The target is an XRE family transcriptional regulator from Bacteria, a family whose members typically bind DNA through a helix-turn-helix fold. The site poses a mixed chemical problem. One side is strongly acidic, so a binder there must satisfy negative charge. Beside it lies a loop with aromatic and polar side chains, and beyond that a helical surface where nonpolar and polar groups alternate. The binder is an antibody Fv, with one heavy and one light variable domain. Structures and changes in binding alike were computed, and no experiment has tested them.

Target sequence: MSRELQNSPDILARAFGDVLRSVRKERGLSQEELGDESGYHRTYVSLLERGLKSPSLQTIFQLAHALNTPPSKLLADVEGVMREMTP

Starting antibody, heavy and light chains: VH: EVQLVQSGAEVKKPGESLKISCKGSGYIDDEGIMHWVRQAPGQRLEWMGSIFLGIGEPAYNQKFKDRFVFSLDTSVSTAYLQISSLKAEDTAVYYCARRFLSGFAYWGQGTTVTVSS VL: DIQMTQSPSSVSASVGDRVTITCSASQGISKYLNWYQQKPGKAPKLLIYHTTTLQSGVPSRFSGSGSGTDFTLTISSLQPEDFATYYCQYSYGSLYTFGGGTKLEIK

Residues are numbered sequentially along each chain, not by an antibody scheme. The acidic side comprises target Glu32, Glu33, Asp36 and Glu37; the loop carries Gly39, Tyr40 and His41; the helical surface includes Gln58, Phe61, Gln62 and His65. In the starting model, the light chain faced the acids through Tyr32 and Tyr92, while the heavy chain covered the loop and the helical surface. Each mutant below was compared with the current lead, which it replaced only if it ranked better.

## Heavy Phe52→Leu

This single replacement in CDR-H2 made predicted binding much weaker, and the starting design stayed the lead. Phe52 had packed against target Tyr40 and His41. With Leu52, the model no longer placed the antibody reliably, so there were no new contacts to compare. Leucine is nonpolar but lacks an aromatic ring, and losing that ring beside two ring-bearing target residues probably contributed.

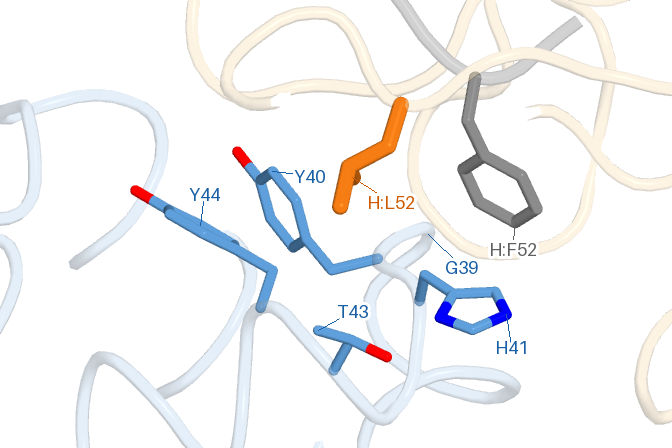
Close-up of heavy Phe52→Leu, with the old side chain in gray, the new one in orange and target residues including Tyr40 and His41 in blue. Here and below, any dashes link polar atoms that lie close in one sampled model; the discussion ignores those that don't recur across predictions.

## Heavy Ile55→Arg/Phe100→Val/Ser102→Leu

The triple mutant ranked far worse than the current lead and was dropped. Before the change, Ile55 in CDR-H2 packed on target His41, while in CDR-H3 Phe100 packed on Gln58 and Ser102 hydrogen-bonded to His65. The mutant had no trustworthy pose. Leucine's side chain cannot form the hydrogen bond that serine made, which may be part of the problem, but the three effects cannot be separated.

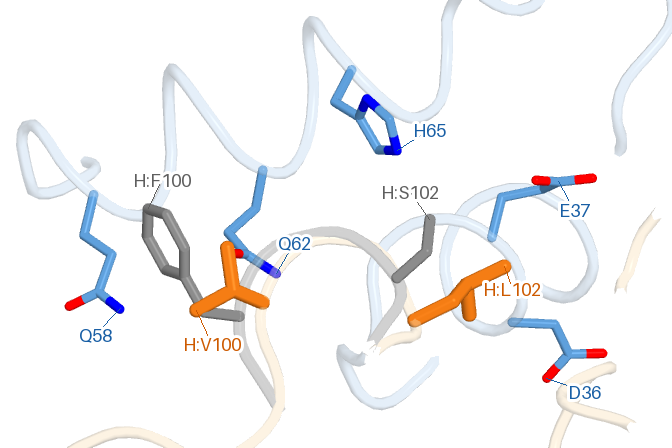
Close-up of heavy Ser102→Leu and Phe100→Val, with the mutant laid onto the earlier design's pose near target Gln58, Gln62 and His65.

## Heavy Glu31→Asp/Ile55→Phe with light Tyr92→Ala

Predicted binding was again much weaker, and the lead did not change. Heavy Glu31, in CDR-H1, had formed a salt bridge with target Lys53 and packed on Tyr40 and Tyr44. Heavy Ile55 had covered His41, and light Tyr92, in CDR-L3, had packed on Asp36 and Glu37. The new arrangement could not be modelled with confidence. Aspartate keeps the negative charge of glutamate on a shorter side chain, so reach may have mattered, though any of the three replacements could be responsible.

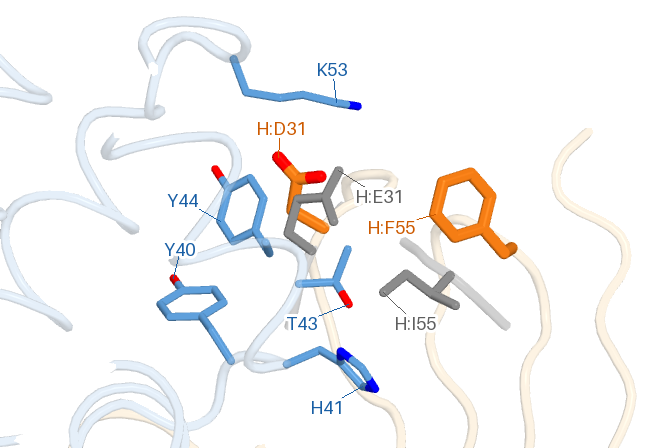
Close-up of heavy Glu31→Asp and Ile55→Phe, with the mutant laid onto the earlier design's pose near target Tyr40, His41 and Lys53.

## Heavy Leu101→Phe with light Ser94→Lys

This pair ranked better and became the current lead. In CDR-H3, Phe101 kept what Leu101 had: packing on target Gln62 and His65, plus a hydrogen bond from its own backbone to Gln62. In CDR-L3, Ser94 had made no steady contact, whereas Lys94 formed salt bridges with Glu32 and Asp36. Heavy Phe100 also came to pack on Gln62, although Ser102 lost its hydrogen bond to His65. The new positive charge among acids is a plausible source of the gain, but the pair was not tested apart.

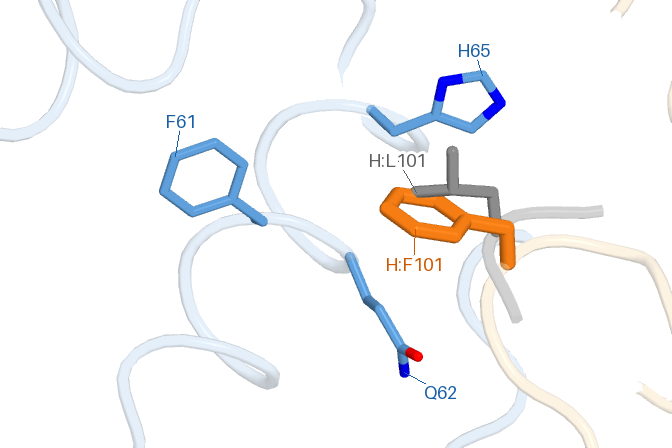
Close-up of heavy Leu101→Phe with target residues Phe61, Gln62 and His65.

## Light Lys94→Arg

Swapping one positively charged side chain for another left the predicted ranking essentially level, so Lys94 was retained. The model nevertheless changed: the salt bridges from Lys94 to target Glu32 and Asp36 disappeared, and Arg94 made only slight contact with His41. The contacts alone do not explain why so visible a loss cost so little.

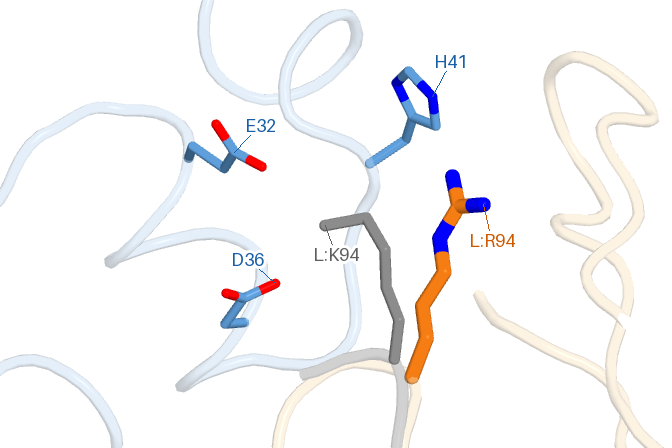
Close-up of light Lys94→Arg with target residues Glu32, Asp36 and His41.

## Heavy Arg99→Lys

This replacement in CDR-H3 also preserved positive charge, yet the mutant ranked far worse and was set aside. The side chain of Arg99 had hydrogen-bonded to the target backbone at Asp36 and Glu37, and had packed on Gly39. Lys99 left no dependable pose. Since the charge was unchanged, the likely loss was arginine's larger capacity for hydrogen bonding.

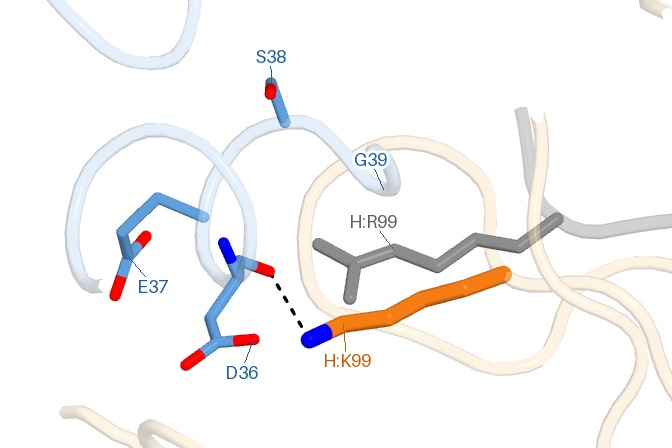
Close-up of heavy Arg99→Lys with target residues Asp36, Glu37, Ser38 and Gly39.

## Heavy Asp29→Trp/Gly32→Asp/Phe100→Gly

Three replacements at once produced no meaningful change in rank, and the lead stood. Asp29 lost its hydrogen bond to target Thr59, and neither Trp29 nor Asp32 made a steady contact. Phe100 gave up its packing on Gln58 and Gln62, while Gly100 offered a backbone hydrogen bond to Gln62. Elsewhere, the salt bridge with Lys53 passed from Glu31 to Asp30, and Glu31 hydrogen-bonded to Tyr44 and Ser56 instead. Such exchanges may have offset the losses, including that of a hydrogen bond from Arg99 to the backbone of Asp36.

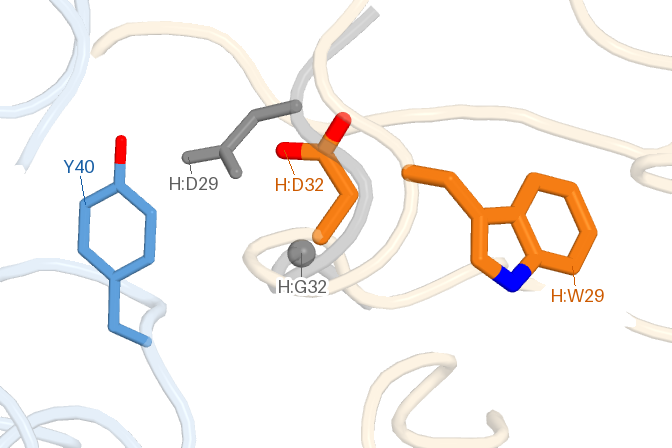
Close-up of heavy Asp29→Trp and Gly32→Asp, with the old binder laid onto the new pose near target Tyr40.

## Heavy Phe52→Trp/Phe101→Gln

The double mutant was predicted to bind much more weakly, leaving the lead in place. In that lead, Phe52 packed on target His41 and Tyr44, while Phe101 packed on Gln62 and His65 and hydrogen-bonded to Gln62 through its backbone. No reliable pose emerged for the mutant. Glutamine is polar where phenylalanine had offered a nonpolar surface, which may have hurt, but the bulkier tryptophan cannot be cleared.

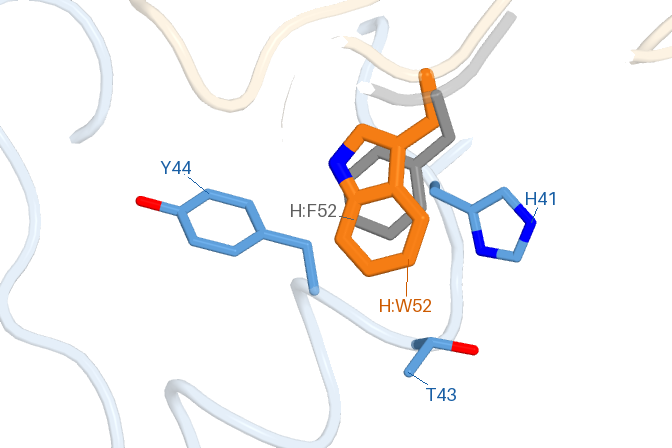
Close-up of heavy Phe52→Trp with target residues His41, Thr43 and Tyr44.

## Heavy Ile33→Gln/Phe52→Tyr with light Lys94→Arg

This mutant ranked better, and all three replacements were carried forward. In CDR-H1, Ile33 had packed on target Tyr40; Gln33 instead used its side chain to hydrogen-bond to the backbone of Gly39. Tyr52 packed on Tyr40 and His41, where Phe52 had touched His41 and Tyr44. Arg94 now held the salt bridges with Glu32 and Asp36 that it had missed when tested alone. Heavy Phe100 stopped packing on Gln62. Glutamine's added polar contact may have helped, though the gain belongs to the combination.

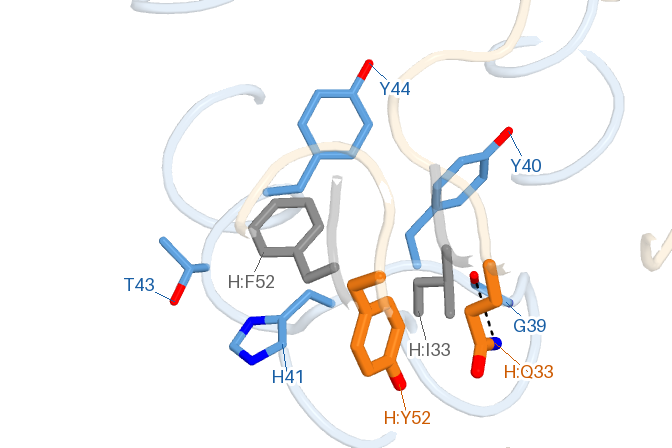
Close-up of heavy Phe52→Tyr and Ile33→Gln with target residues including Gly39, Tyr40 and His41.

## Heavy Tyr52→Leu with light Tyr92→Arg

Predicted binding became much weaker, and the lead survived. Leu52 packed on target His41 and Thr43, losing the contact that Tyr52 had with Tyr40. Arg92 gained a salt bridge with Glu33 and still packed on Asp36, but gave up Glu37. The antibody shifted on the target, and heavy Glu31 and Ile55 lost packing. The extra charge pairing evidently did not compensate; loss of the aromatic ring at 52 may be one reason, but the two replacements were not separated.

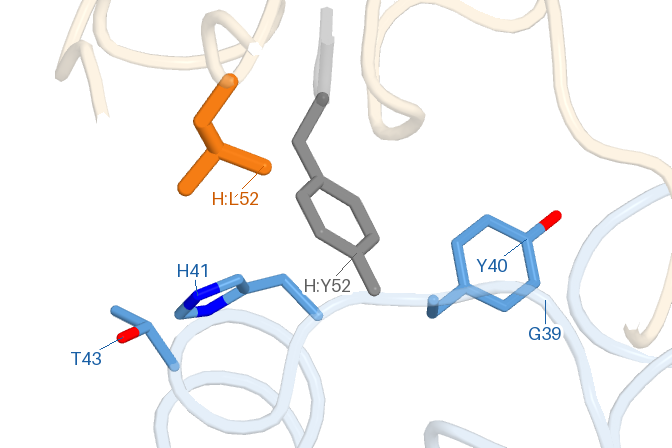
Close-up of heavy Tyr52→Leu with target residues Gly39, Tyr40, His41 and Thr43.

## Heavy Tyr27→Arg with light Tyr92→Ser

The ranking barely moved, so the lead was kept. Tyr27, in CDR-H1, had packed on target Gln58, and Arg27 found no steady partner. Ser92 made only marginal contact with Asp36, in place of tyrosine's packing on Asp36 and Glu37. Light Arg94 added packing on Asp36, which may have made up some of the difference.

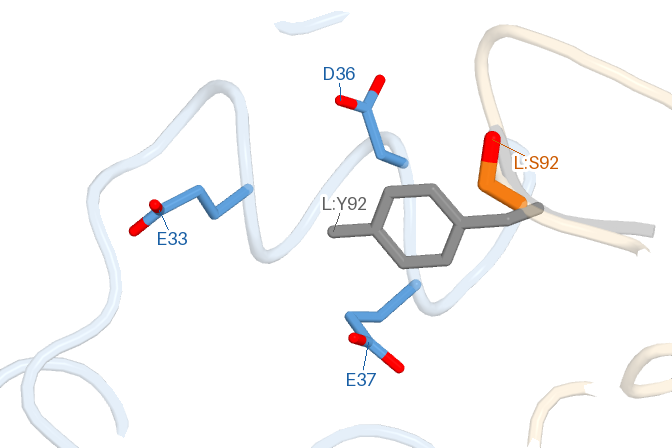
Close-up of light Tyr92→Ser with target residues Glu33, Asp36 and Glu37.

## Heavy Asp30→Glu

Predicted binding was about the same, and Asp30 remained. Neither acid at this CDR-H1 position made a steady contact with the target, which probably explains the flat result. The one recorded difference was that heavy Ile55 no longer packed on target Thr43.

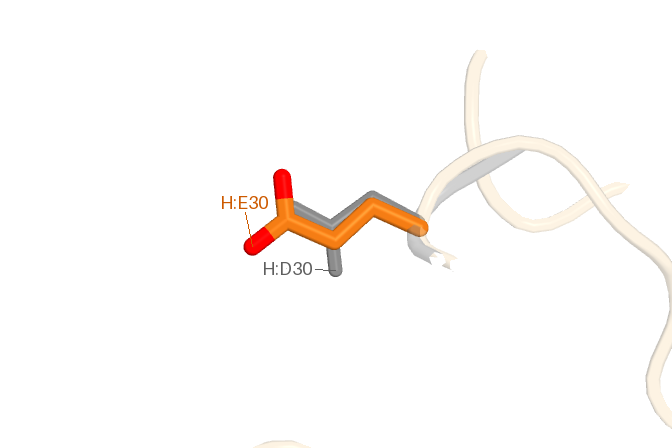
Close-up of heavy Asp30→Glu, where no target residue is close enough to be drawn.

## Heavy Asp29→Leu with light Tyr92→Lys

This pair ranked level with the current lead and was not adopted. Asp29 had hydrogen-bonded to target Tyr40 and packed on Tyr40 and Gln58, whereas Leu29 had no steady contact. Lys92 only grazed Glu37. Meanwhile, heavy Asp30 gained hydrogen bonds to Tyr40 and Thr59, and Phe100 packed on Gln62, though Phe101 lost packing on Phe61. The neighboring acid seems to have taken over part of Asp29's role.

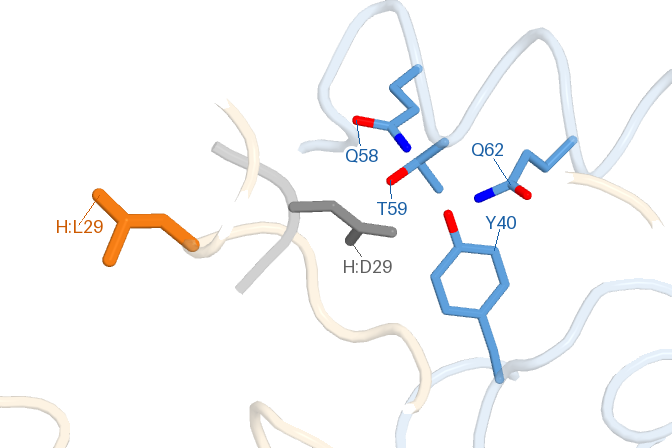
Close-up of heavy Asp29→Leu with target residues Tyr40, Gln58, Thr59 and Gln62.

## Light Tyr32→Arg

Predicted binding was stronger with this single replacement in CDR-L1, and the mutant became the lead. Tyr32 had hydrogen-bonded to target Glu37 and packed against it. Arg32 formed a salt bridge with the same residue. Opposite charges suit each other better here than a neutral side chain beside an acid, and because nothing else was altered, the predicted gain can be assigned to this position.

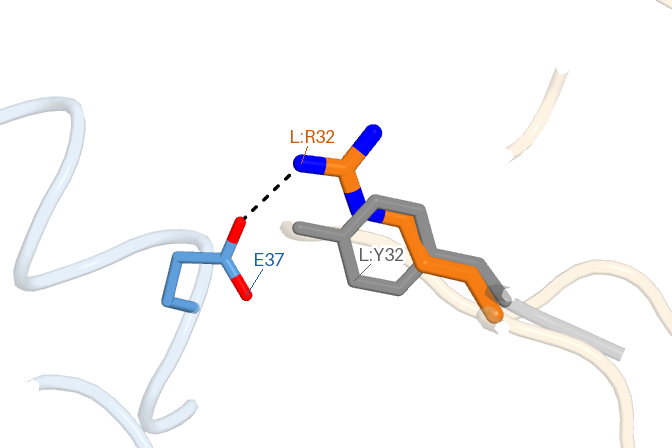
Close-up of light Tyr32→Arg with target residue Glu37.

## Heavy Glu31→Leu/Gly32→Arg/Tyr52→Ser

The triple mutant ranked far worse, and the lead was unchanged. Glu31 had paired with target Lys53 and packed on Tyr40 and Tyr44; Gly32 had made only slight contact with Gly39 and Tyr40; Tyr52 had packed on Tyr40 and His41. No credible pose remained. Leucine cannot form a salt bridge and serine has no aromatic ring, so both losses are plausible contributors, but their shares are unknown.

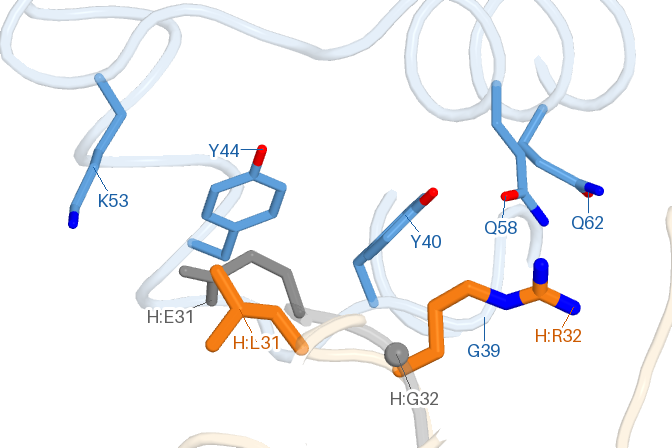
Close-up of heavy Glu31→Leu and Gly32→Arg with target residues including Tyr40, Tyr44 and Lys53.

## Light Thr53→Ser

This small polar swap in CDR-L2 left the predicted ranking unchanged, and Thr53 was kept. Neither residue made a steady contact with the target, so there was probably little for the replacement to disturb.

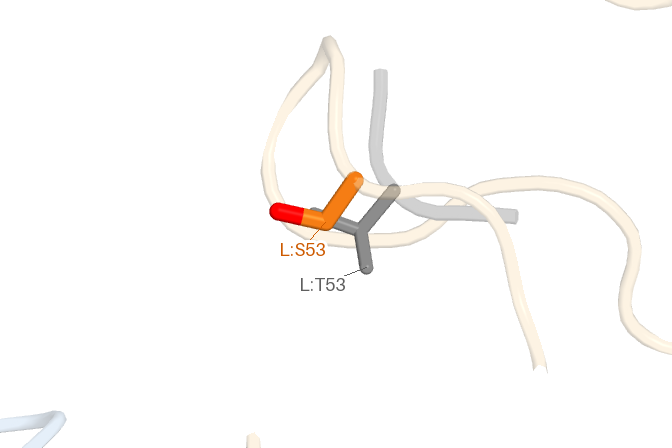
Close-up of light Thr53→Ser, where no target residue is close enough to be drawn.

## The resulting design

The best design overall was the light Tyr32→Arg mutant. It combined heavy Ile33→Gln, Phe52→Tyr and Leu101→Phe with light Tyr32→Arg and Ser94→Arg, and it ranked far better than the starting antibody, with a confidently modelled interface.

Final antibody, heavy and light chains: VH: EVQLVQSGAEVKKPGESLKISCKGSGYIDDEGQMHWVRQAPGQRLEWMGSIYLGIGEPAYNQKFKDRFVFSLDTSVSTAYLQISSLKAEDTAVYYCARRFFSGFAYWGQGTTVTVSS VL: DIQMTQSPSSVSASVGDRVTITCSASQGISKRLNWYQQKPGKAPKLLIYHTTTLQSGVPSRFSGSGSGTDFTLTISSLQPEDFATYYCQYSYGRLYTFGGGTKLEIK

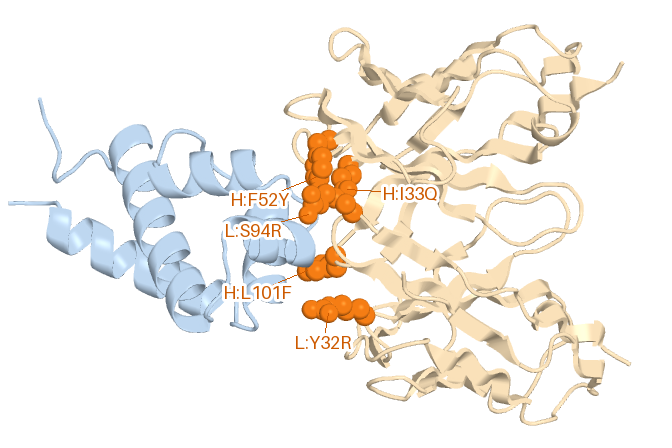
The whole final complex, with the target in pale blue, the binder in pale orange and the side chains that differ from the start as orange spheres.

## What this target wants from a binder

The predictions favor positive charge from the light chain against the target's acidic side. Arg32 facing Glu37 is the clearest case, because it was tested alone. A basic residue at light 94 can reach Glu32 and Asp36, but its benefit was never isolated, and arginine's contacts there varied between models. Light Tyr92 looks less critical: serine and lysine were tolerated in paired mutants, while the failures with alanine and arginine came alongside other changes.

On the heavy chain, Arg99 should stay arginine, since lysine alone was predicted to be very damaging. Position 52 favors phenylalanine or tyrosine against Tyr40 and His41. Leucine failed there alone, and the poor results with tryptophan and serine came in combinations. At 101, a large nonpolar side chain fits beside Gln62 and His65; phenylalanine appeared in an improved pair and glutamine in a failed one. Gln33 is promising for its hydrogen bond to Gly39, with the same caution about shared credit.

Glu31, paired with Lys53, is best left alone, although its replacements were never tested singly. The same holds for Ile55 beside His41. Heavy 29 and 30 appear more forgiving, as does light 53, so changes there offer less predicted leverage. Above all, the predictions advise against trading away the aromatic contact at heavy 52 or the arginine at heavy 99, even for residues that look chemically similar.